Student: The target is an acyl-CoA thioesterase from Halobacteriales, with this sequence: MPEPFTHEIDVQFRDLDTRSHVNHVVYASYFEHAKERLYEEVLGVSLADSPTVVRSLNVEYRDSIPPDSTVTAELSPISVGKSSLTIDYELRVEGDVVATGQTVSVYLNEDGRPTAIPDDWRDALADYE

The starting antibody Fv is: VH: QVQLVESGGGLVQPGRSLRLSCAASGFTMSDTAMHWVRQVPGKGLEWVSGISTTGRRTVYADFVKGRFTIARDNAKNSLFLQMNSLRAEDTALYYCAKFVQPSRGSDEADYVWGQGTTVTVSS VL: AIQMTQSPSSLSASVGDRVTITCRTSQTVFYFLNWYQQKPGKAPKLLIYDISNLQSGVPSRFSGSGYGTDFTLTISSLQPEDFATYFCQQRDFTISAFGQGTKVEIK

This is the structural model for those sequences.
């Protein structure tokens, strides 16, 4: 069984819409926040400076996220292709799934073209596949 | 077989208390939020209360707030509803339910209802 | 709490008819609106989840649609087994709400 990468995010007041629920666009920002932590803690790189770009994002809304809650983001599995990195996400509040999703990112060379994901990335992510 | 079985209903006088139980089998209750929903015969469904998977978040419909308490015992795979200060309008069939959306890669939502237990509040 | 009003409260229809039931909500619902069928003496059975998704094992004559505060369940060609009461449900994390129901009777 692959190990999940997890991170907790406190819901901020500005995340809420006028109905006091987390706005649907903000769910995707929680994926990005958790991915940022994966990059820093596992890959040792800043997401902002990383050689990857997101090719696709999918969000499945399973439940609302109430105010004054903590979202646990779980990234599992993480699939490493030739030049692509696929991350599956699950968001939970109080143990209940509120969203699932996926990003597909492409690793780029200095010319901006897809290139093979380096072995050090493959090794670092191996426990999460 | 995935199943929810309610118990503890009966005839009680107004102002008295009753405790409903719900036993789950065929699934682990600790993986999902749980709900109580009631139905007056010949009438619609009324949501009563919900409880998060961990049990730390509980929520109640306004018409029962302060009188009813939802609880769960995940080790015993059980859900409870403590009903205090019962009123005639609490007379209903009480369902235990879960409302779980499809997992990734599935097109089948995991919604389960029990068969209900009847509470009658009458003098 | 969100208020949910179904229309009509009851209707009479013949086998083969197209039946349309509406659910109006007091607040905008983005995703989590479901439809159930209930027969006498039985627990509700899920038909449609999250506005338009057909539950596994439910005949394709059932469909759901809607946006904002107005939602619709449609039965494209009513069958004898479809005479029942239908409910809409809104989910909001550990909170839920139900419409009052629509009874579909044979003409």
């Amino acid at each position: 069984m692959p190990e999940p990468f997890t991170h907790e995010i406190d819901v901020q007041f500005r995340d809420l819409d006028t109905r006091s629920h987390v706005n649907h666009v903000v769910y995707a920002s929680y994926f990005e926040h958790a991915k940022e932590r994966l990059y820093e803690e596992v890959l040792g790189v800043s997401l902002a400076d990383s050689p990857t770009v997101v090719r696709s994002l999918n969000v499945e809304y399973r439940d609302s996220i109430p105010p004054d809650s903590t979202v646990t983001a779980e990234l599992s599995p993480i699939s490493v292709g030739k030049s692509s990195l696929t991350i599956d996400y699950e968001l939970r509040v109080e143990g209940d799934v509120v969203a699932t999703g996926q990003t597909v990112s492409v690793y780029l060379n200095e010319d901006g073209r897809p290139t093979a994901i380096p072995d050090d990335w493959r090794d670092a992510l191996a426990d999460y596949e | 077989q995935v199943q929810l079985v309610e118990s503890g209903g009966g005839l009680v006088q107004p102002g008295r208390s009753l405790r409903l139980s719900c036993a789950a089998s065929g699934f682990t209750m600790s993986d999902t939020a749980m709900h109580w929903v009631r139905q007056v015969p010949g009438k619609g469904l009324e949501w009563v209360s919900g409880i998060s998977t961990t049990g730390r978040r509980t929520v109640y419909a306004d018409f029962v707030k302060g009188r009813f308490t939802i609880a769960r015992d995940n080790a015993k795979n059980s859900l409870f509803l403590q009903m205090n200060s019962l009123r005639a309008e609490d007379t209903a069939l009480y369902y235990c339910a879960k409302f779980v959306q499809p997992s990734r890669g599935s097109d089948e939502a995991d919604y389960v209802w029990g068969q209900g237990t009847t509470v009658t509040v009458s003098s | 709490a969100i208020q949910m009003t179904q229309s009509p409260s009851s209707l009479s229809a013949s086998v083969g008819d197209r039946v349309t039931i509406t659910c109006r909500t007091s607040q905008t619902v983005f995703y989590f609106l479901n439809w159930y069928q209930q027969k006498p003496g039985k627990a509700p059975k899920l038909l449609i989840y999250d506005i338009s998704n057909l539950q596994s094992g439910v005949p394709s004559r059932f469909s759901g649609s809607g946006y904002g505060t107005d939602f619709t369940l449609t039965i494209s060609s009513l069958q004898p087994e479809d005479f029942a009461t239908y409910f809409c449900q809104q989910r909001d994390f550990t909170i839920s709400a139900f419409g009052q129901g629509t009874k579909v009777e044979i003409k």

Tutor: All the structures and outcomes we discuss are computed predictions, with no experimental confirmation.

Student: The first mutant is L:F93I. What does that phenylalanine touch?

Tutor: H: and L: mark the antibody's heavy and light chains, each numbered sequentially; unprefixed residues are the target's. L:F93, in CDR-L3, lies against D63, P66, V93, D96 and V98, and its backbone hydrogen-bonds to D63 and S64. The mutant is far inferior by the score, with no reliable pose. Branched isoleucine probably cannot cover the same surface as a flat ring.

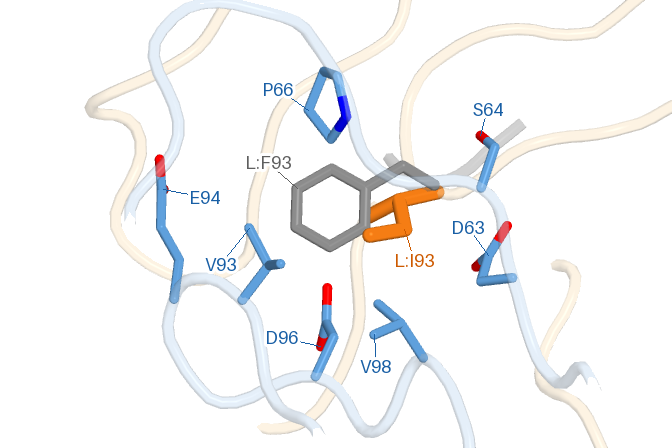
L:F93I near D63, P66, V93 and D96, with the old side chain gray, the new one orange and target residues blue. Each close-up shows one of several predicted models, with close polar atoms joined by dashes; the description keeps to bonds found in a majority of the models.

Student: What about H:R104S, in CDR-H3?

Tutor: The arginine forms a salt bridge with D88. By the score, the mutant is about level with the template, our best design so far, which stays. Serine hydrogen-bonds to E60 instead, so the bridge seems dispensable or compensated.

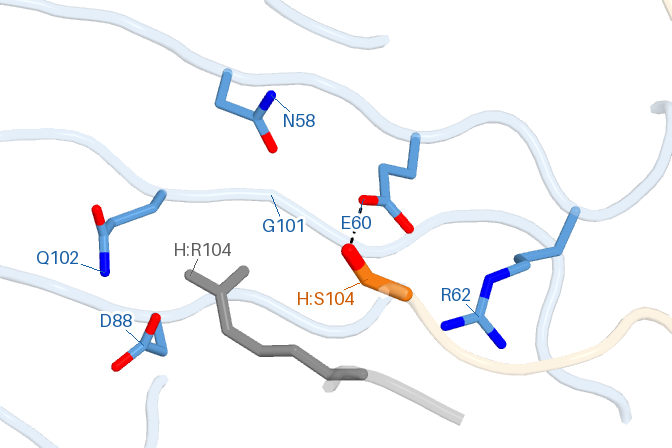
H:R104S with the target's E60, R62 and D88.

Student: And L:F93V?

Tutor: This replaces the ring lying across D63, P66 and V93. It is far inferior by the score and yields no trustworthy pose. As with isoleucine, hydrophobicity alone appears insufficient.

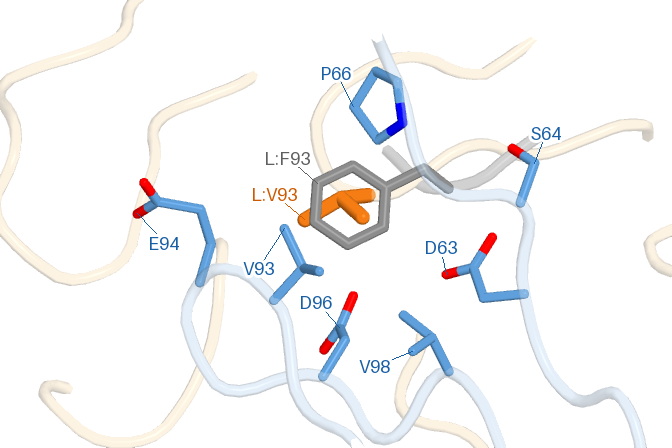
L:F93V with D63, P66, V93 and D96.

Student: How does L:Y31I fare?

Tutor: This CDR-L1 tyrosine rests against Y61. The mutant is superior by the score and becomes the template. Isoleucine only grazes Y61, but neighbouring L:F30 now meets Y61 and the target's H24. The smaller residue may let that phenylalanine settle in.

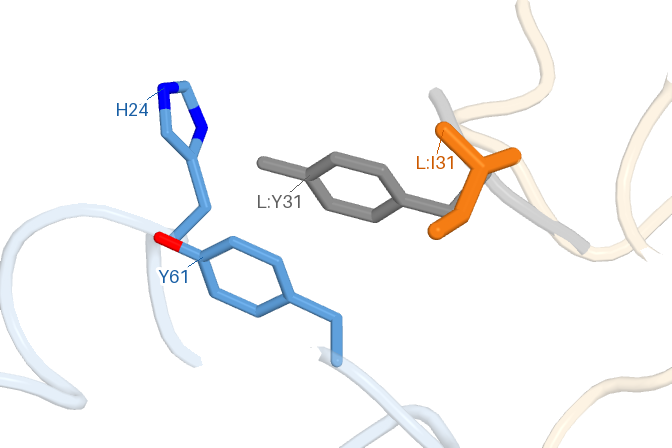
L:Y31I beside the target's H24 and Y61.

Student: Next is L:R91D, in CDR-L3.

Tutor: The arginine makes a salt bridge with D63 and a hydrogen bond to the R62 backbone. The replacement is far inferior by the score, and no dependable pose emerges. Aspartate would face D63 with a like charge, which probably repels.

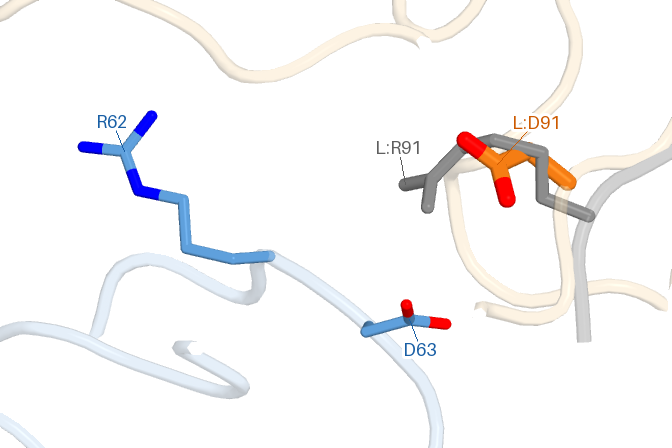
L:R91D laid onto the template's pose, with R62 and D63.

Student: What happens with H:T54N+L:F32K?

Tutor: H:T54, in CDR-H2, holds E94 through hydrogen bonds and close contact, while L:F32, in CDR-L1, covers Y61 through S64. By the score, the pair is far inferior. The pose shifts, asparagine finds no stable contact, and lysine forms salt bridges with D63 and D96. H:A33 loses its bond to D96, and H:S52 leaves E94. The new charge pairs apparently cannot make up for the old fit, though neither replacement can be blamed alone.

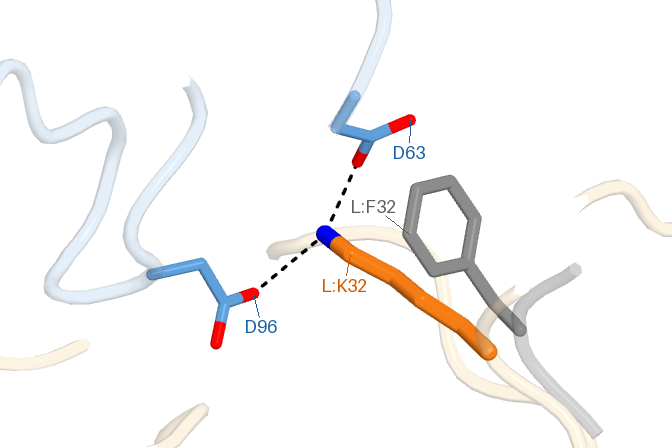
L:F32K with D63 and D96, the old binder laid onto the new pose.

Student: And L:R91W?

Tutor: This exchanges the arginine that engages R62 and D63 for a large ring. The result is far inferior by the score, without a credible pose. Both tryptophan and aspartate lack the positive charge, which suggests that pairing with D63 matters.

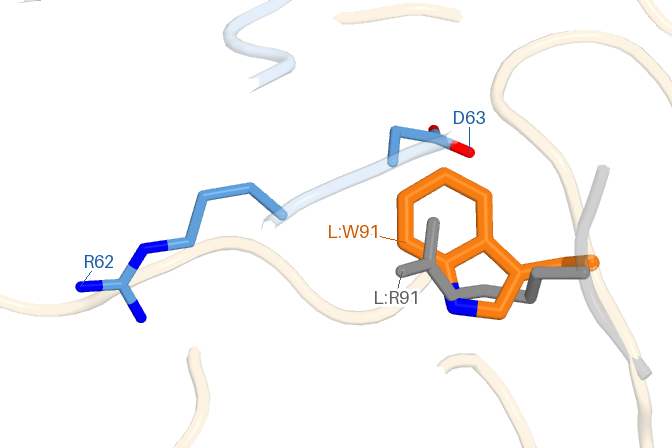
L:R91W laid onto the template's pose, beside R62 and D63.

Student: What does L:F32N do?

Tutor: The phenylalanine spans Y61, R62, D63 and S64. This mutant is far inferior by the score, and its placement is uncertain. A small amide probably cannot provide the ring's broad contact.

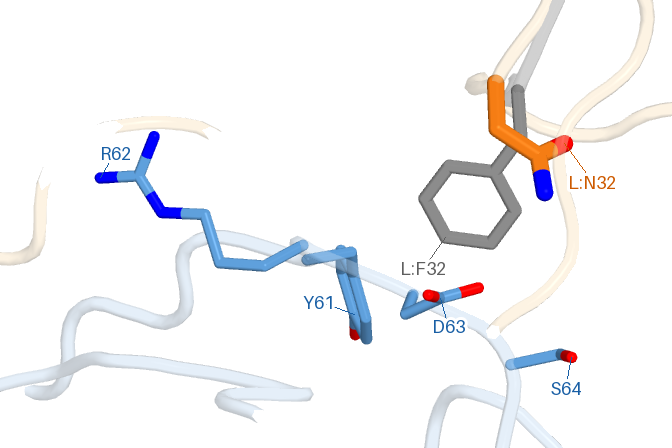
L:F32N laid onto the template's pose, with Y61 through S64.

Student: How about L:F93Y?

Tutor: The existing ring touches D63, P66, V93, D96 and V98. Tyrosine is superior by the score and enters the template. It gives up V98 but keeps the other ring contacts, adding hydrogen bonds to D96 and the V93 backbone. Its hydroxyl likely satisfies polar groups bordering this patch.

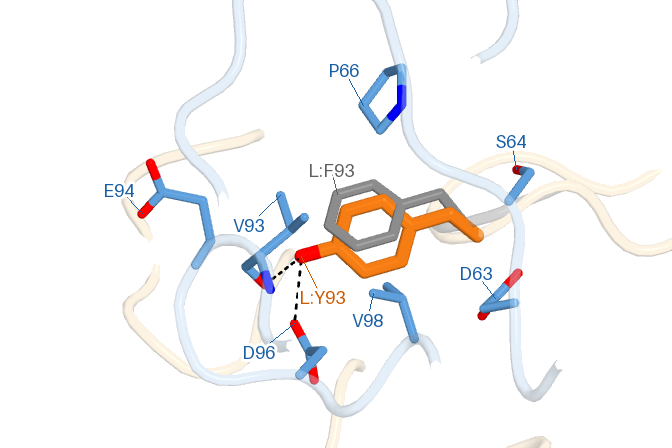
L:F93Y with D63, P66, V93, D96 and V98.

Student: Next comes H:S52G.

Tutor: That CDR-H2 serine sits against E94. By the score, glycine is far inferior. It hardly reaches E94, and the neighbours rearrange: H:T53 loses its hydrogen bonds to D96 and H:T54 loses one to E94. H:T53, H:R57 and L:Y93 gain bonds to E94, apparently without compensating. Serine may keep this loop in shape.

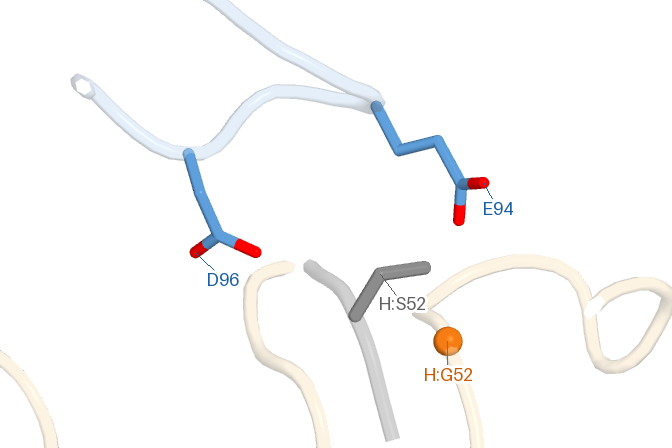
H:S52G beside E94 and D96.

Student: What of H:R57G+L:Y93H?

Tutor: Both old residues touch P66, and the tyrosine also bonds to V93 and D96. The combination is inferior by the score. Glycine merely brushes E94, while histidine keeps a bond to D96 but not to the V93 backbone. Neither reaches P66, which may matter, but their effects cannot be separated here.

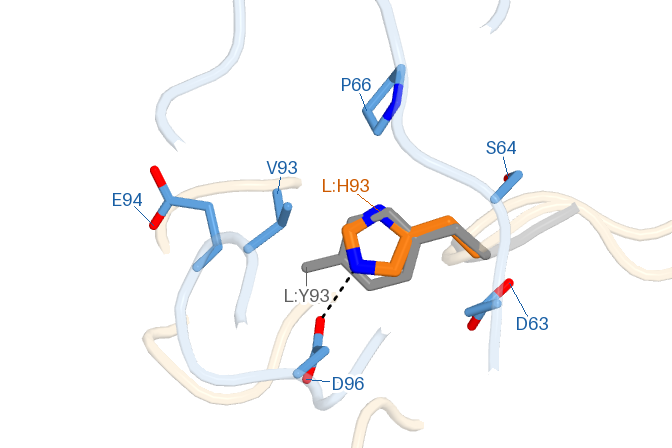
L:Y93H with D63, P66, V93 and D96.

Student: And H:Q101R+H:S103R, in CDR-H3?

Tutor: H:Q101 rests against R62 and bonds to it through its backbone, whereas H:S103 scarcely touches it. Superior by the score, this mutant becomes the template. H:R101 keeps the backbone bond, and H:R103 forms a salt bridge with E90, despite the like charge of R92 nearby. That bridge is a plausible reason, but the credit belongs to the pair.

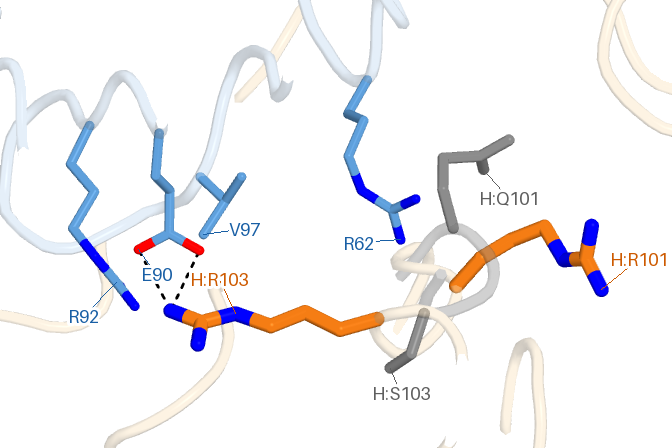
H:Q101R+H:S103R with R62, E90, R92 and V97.

Student: How does H:T54S+L:Y93F compare?

Tutor: The threonine holds E94, and the tyrosine hydrogen-bonds to V93 and D96. The mutant is inferior by the score. Serine preserves the E94 contacts, while phenylalanine regains V98 but loses the hydroxyl's bonds. Given the earlier L:F93Y result, that loss is the likelier cause, although serine is untested alone.

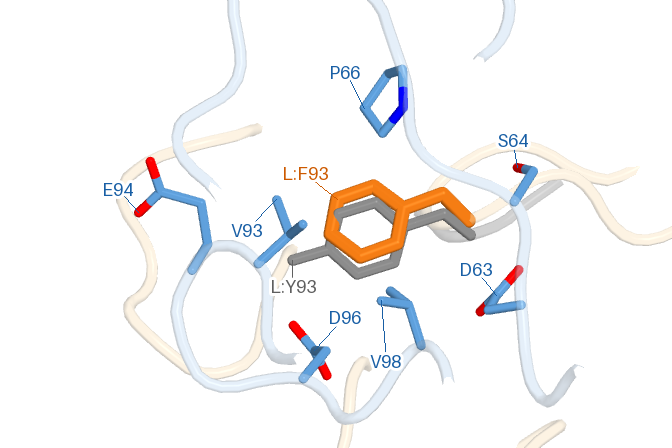
L:Y93F with D63, P66, V93, D96 and V98.

Student: What about H:R101D?

Tutor: H:R101 hydrogen-bonds to R62 through its backbone. By the score, aspartate is inferior. Despite its opposite charge, it makes only a glancing contact with R62, and H:R103 loses its bridge to E90. The replacement may disturb how the loop sits.

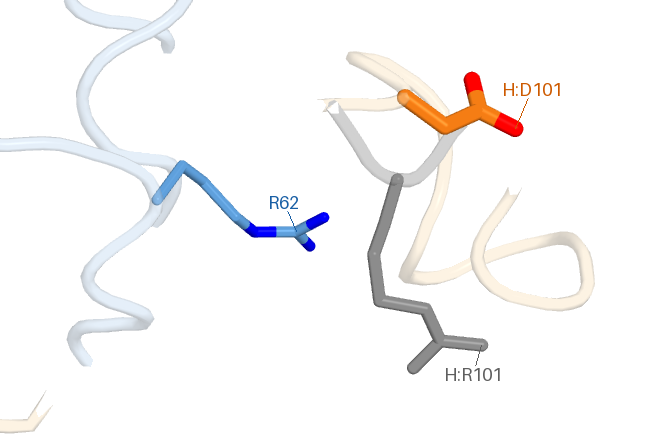
H:R101D beside R62.

Student: And L:Y93R?

Tutor: The tyrosine lies over P66 and V93 and bonds to D96. This replacement is far inferior by the score. Arginine forms a salt bridge with D96 but leaves P66, and other contacts go too: H:A33 with D96, H:S52 with E94, and H:R57 with P66. Accommodating it seems to unsettle the heavy chain.

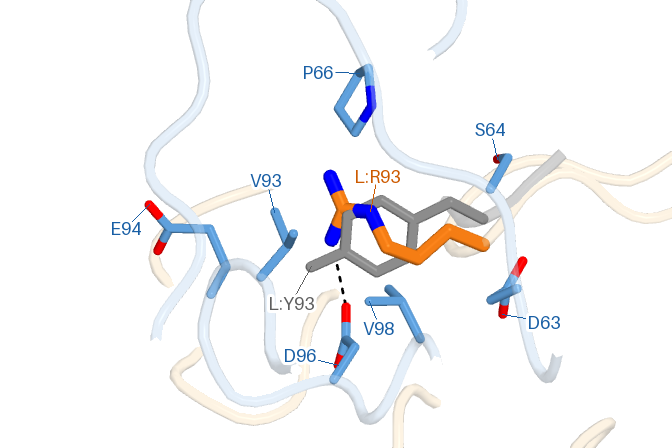
L:Y93R with D63, P66, V93 and D96.

Student: What does L:Y93H do by itself?

Tutor: It replaces the ring touching D63, P66, V93 and D96, and proves inferior by the score. Histidine keeps the hydrogen bonds, and H:T53 and H:T54 gain bonds to the E94 backbone, but its smaller ring misses P66. Hydrogen bonding alone seems insufficient here.

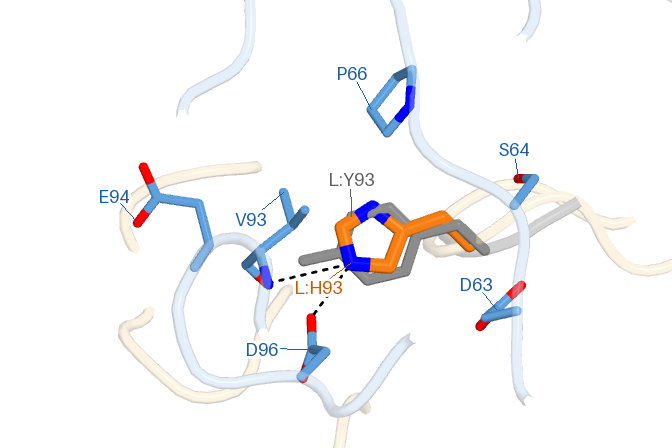
L:Y93H with D63, S64, P66, V93 and D96.

Student: And L:Y93K?

Tutor: Again the starting point is tyrosine, covering P66 and bonding to V93 and D96. Lysine is inferior by the score. It retains P66 and forms a salt bridge with D96, but loses the V93 backbone bond. H:A33 also loses its bond to D96, and L:T28 its bond to R19, despite added CDR-H2 contacts with E94. A flexible charged chain probably fits less well than the ring.

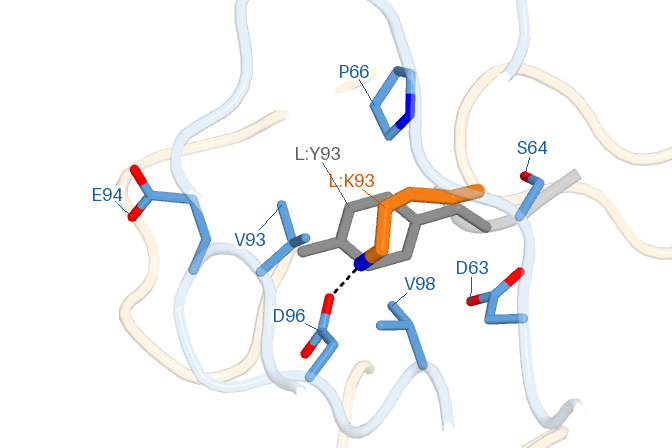
L:Y93K with D63, P66, V93 and D96.

Student: Which design is best overall?

Tutor: The one carrying L:Y31I+L:F93Y+H:Q101R+H:S103R. It is far superior to the start by the score, and its interface is confidently predicted: VH: QVQLVESGGGLVQPGRSLRLSCAASGFTMSDTAMHWVRQVPGKGLEWVSGISTTGRRTVYADFVKGRFTIARDNAKNSLFLQMNSLRAEDTALYYCAKFVRPRRGSDEADYVWGQGTTVTVSS VL: AIQMTQSPSSLSASVGDRVTITCRTSQTVFIFLNWYQQKPGKAPKLLIYDISNLQSGVPSRFSGSGYGTDFTLTISSLQPEDFATYFCQQRDYTISAFGQGTKVEIK

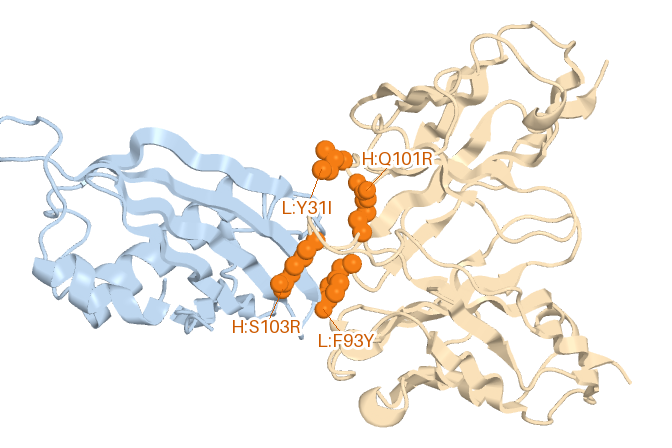
The final complex, target pale blue and binder pale orange, with side chains that differ from the start as orange spheres.

Student: So what does this target want from a binder?

Tutor: The predictions favor a close fit to two stretches, Y61 through P66 and V93 through D96. Tyrosine at L:93 joins them, combining ring contact with hydrogen bonds. Along the first, they favor phenylalanine at L:32 and arginine at L:91 facing D63. Isoleucine is preferred to tyrosine at L:31, probably because L:F30 can then reach Y61 and the target's H24.

Along the second, the favored designs keep the small polar H:S52, H:T53 and H:T54 around E94 through D96, with H:R56 pairing with E94. Arginines at H:101 and H:103 are favored together, the latter reaching E90, while H:104 tolerates serine.

The predictions argue against isoleucine, valine, histidine or a positive charge at L:93, against giving up L:R91 or the L:F32 ring, and against glycine at H:52 or aspartate at H:101. A new salt bridge does not appear to repay the loss of a well-fitted ring.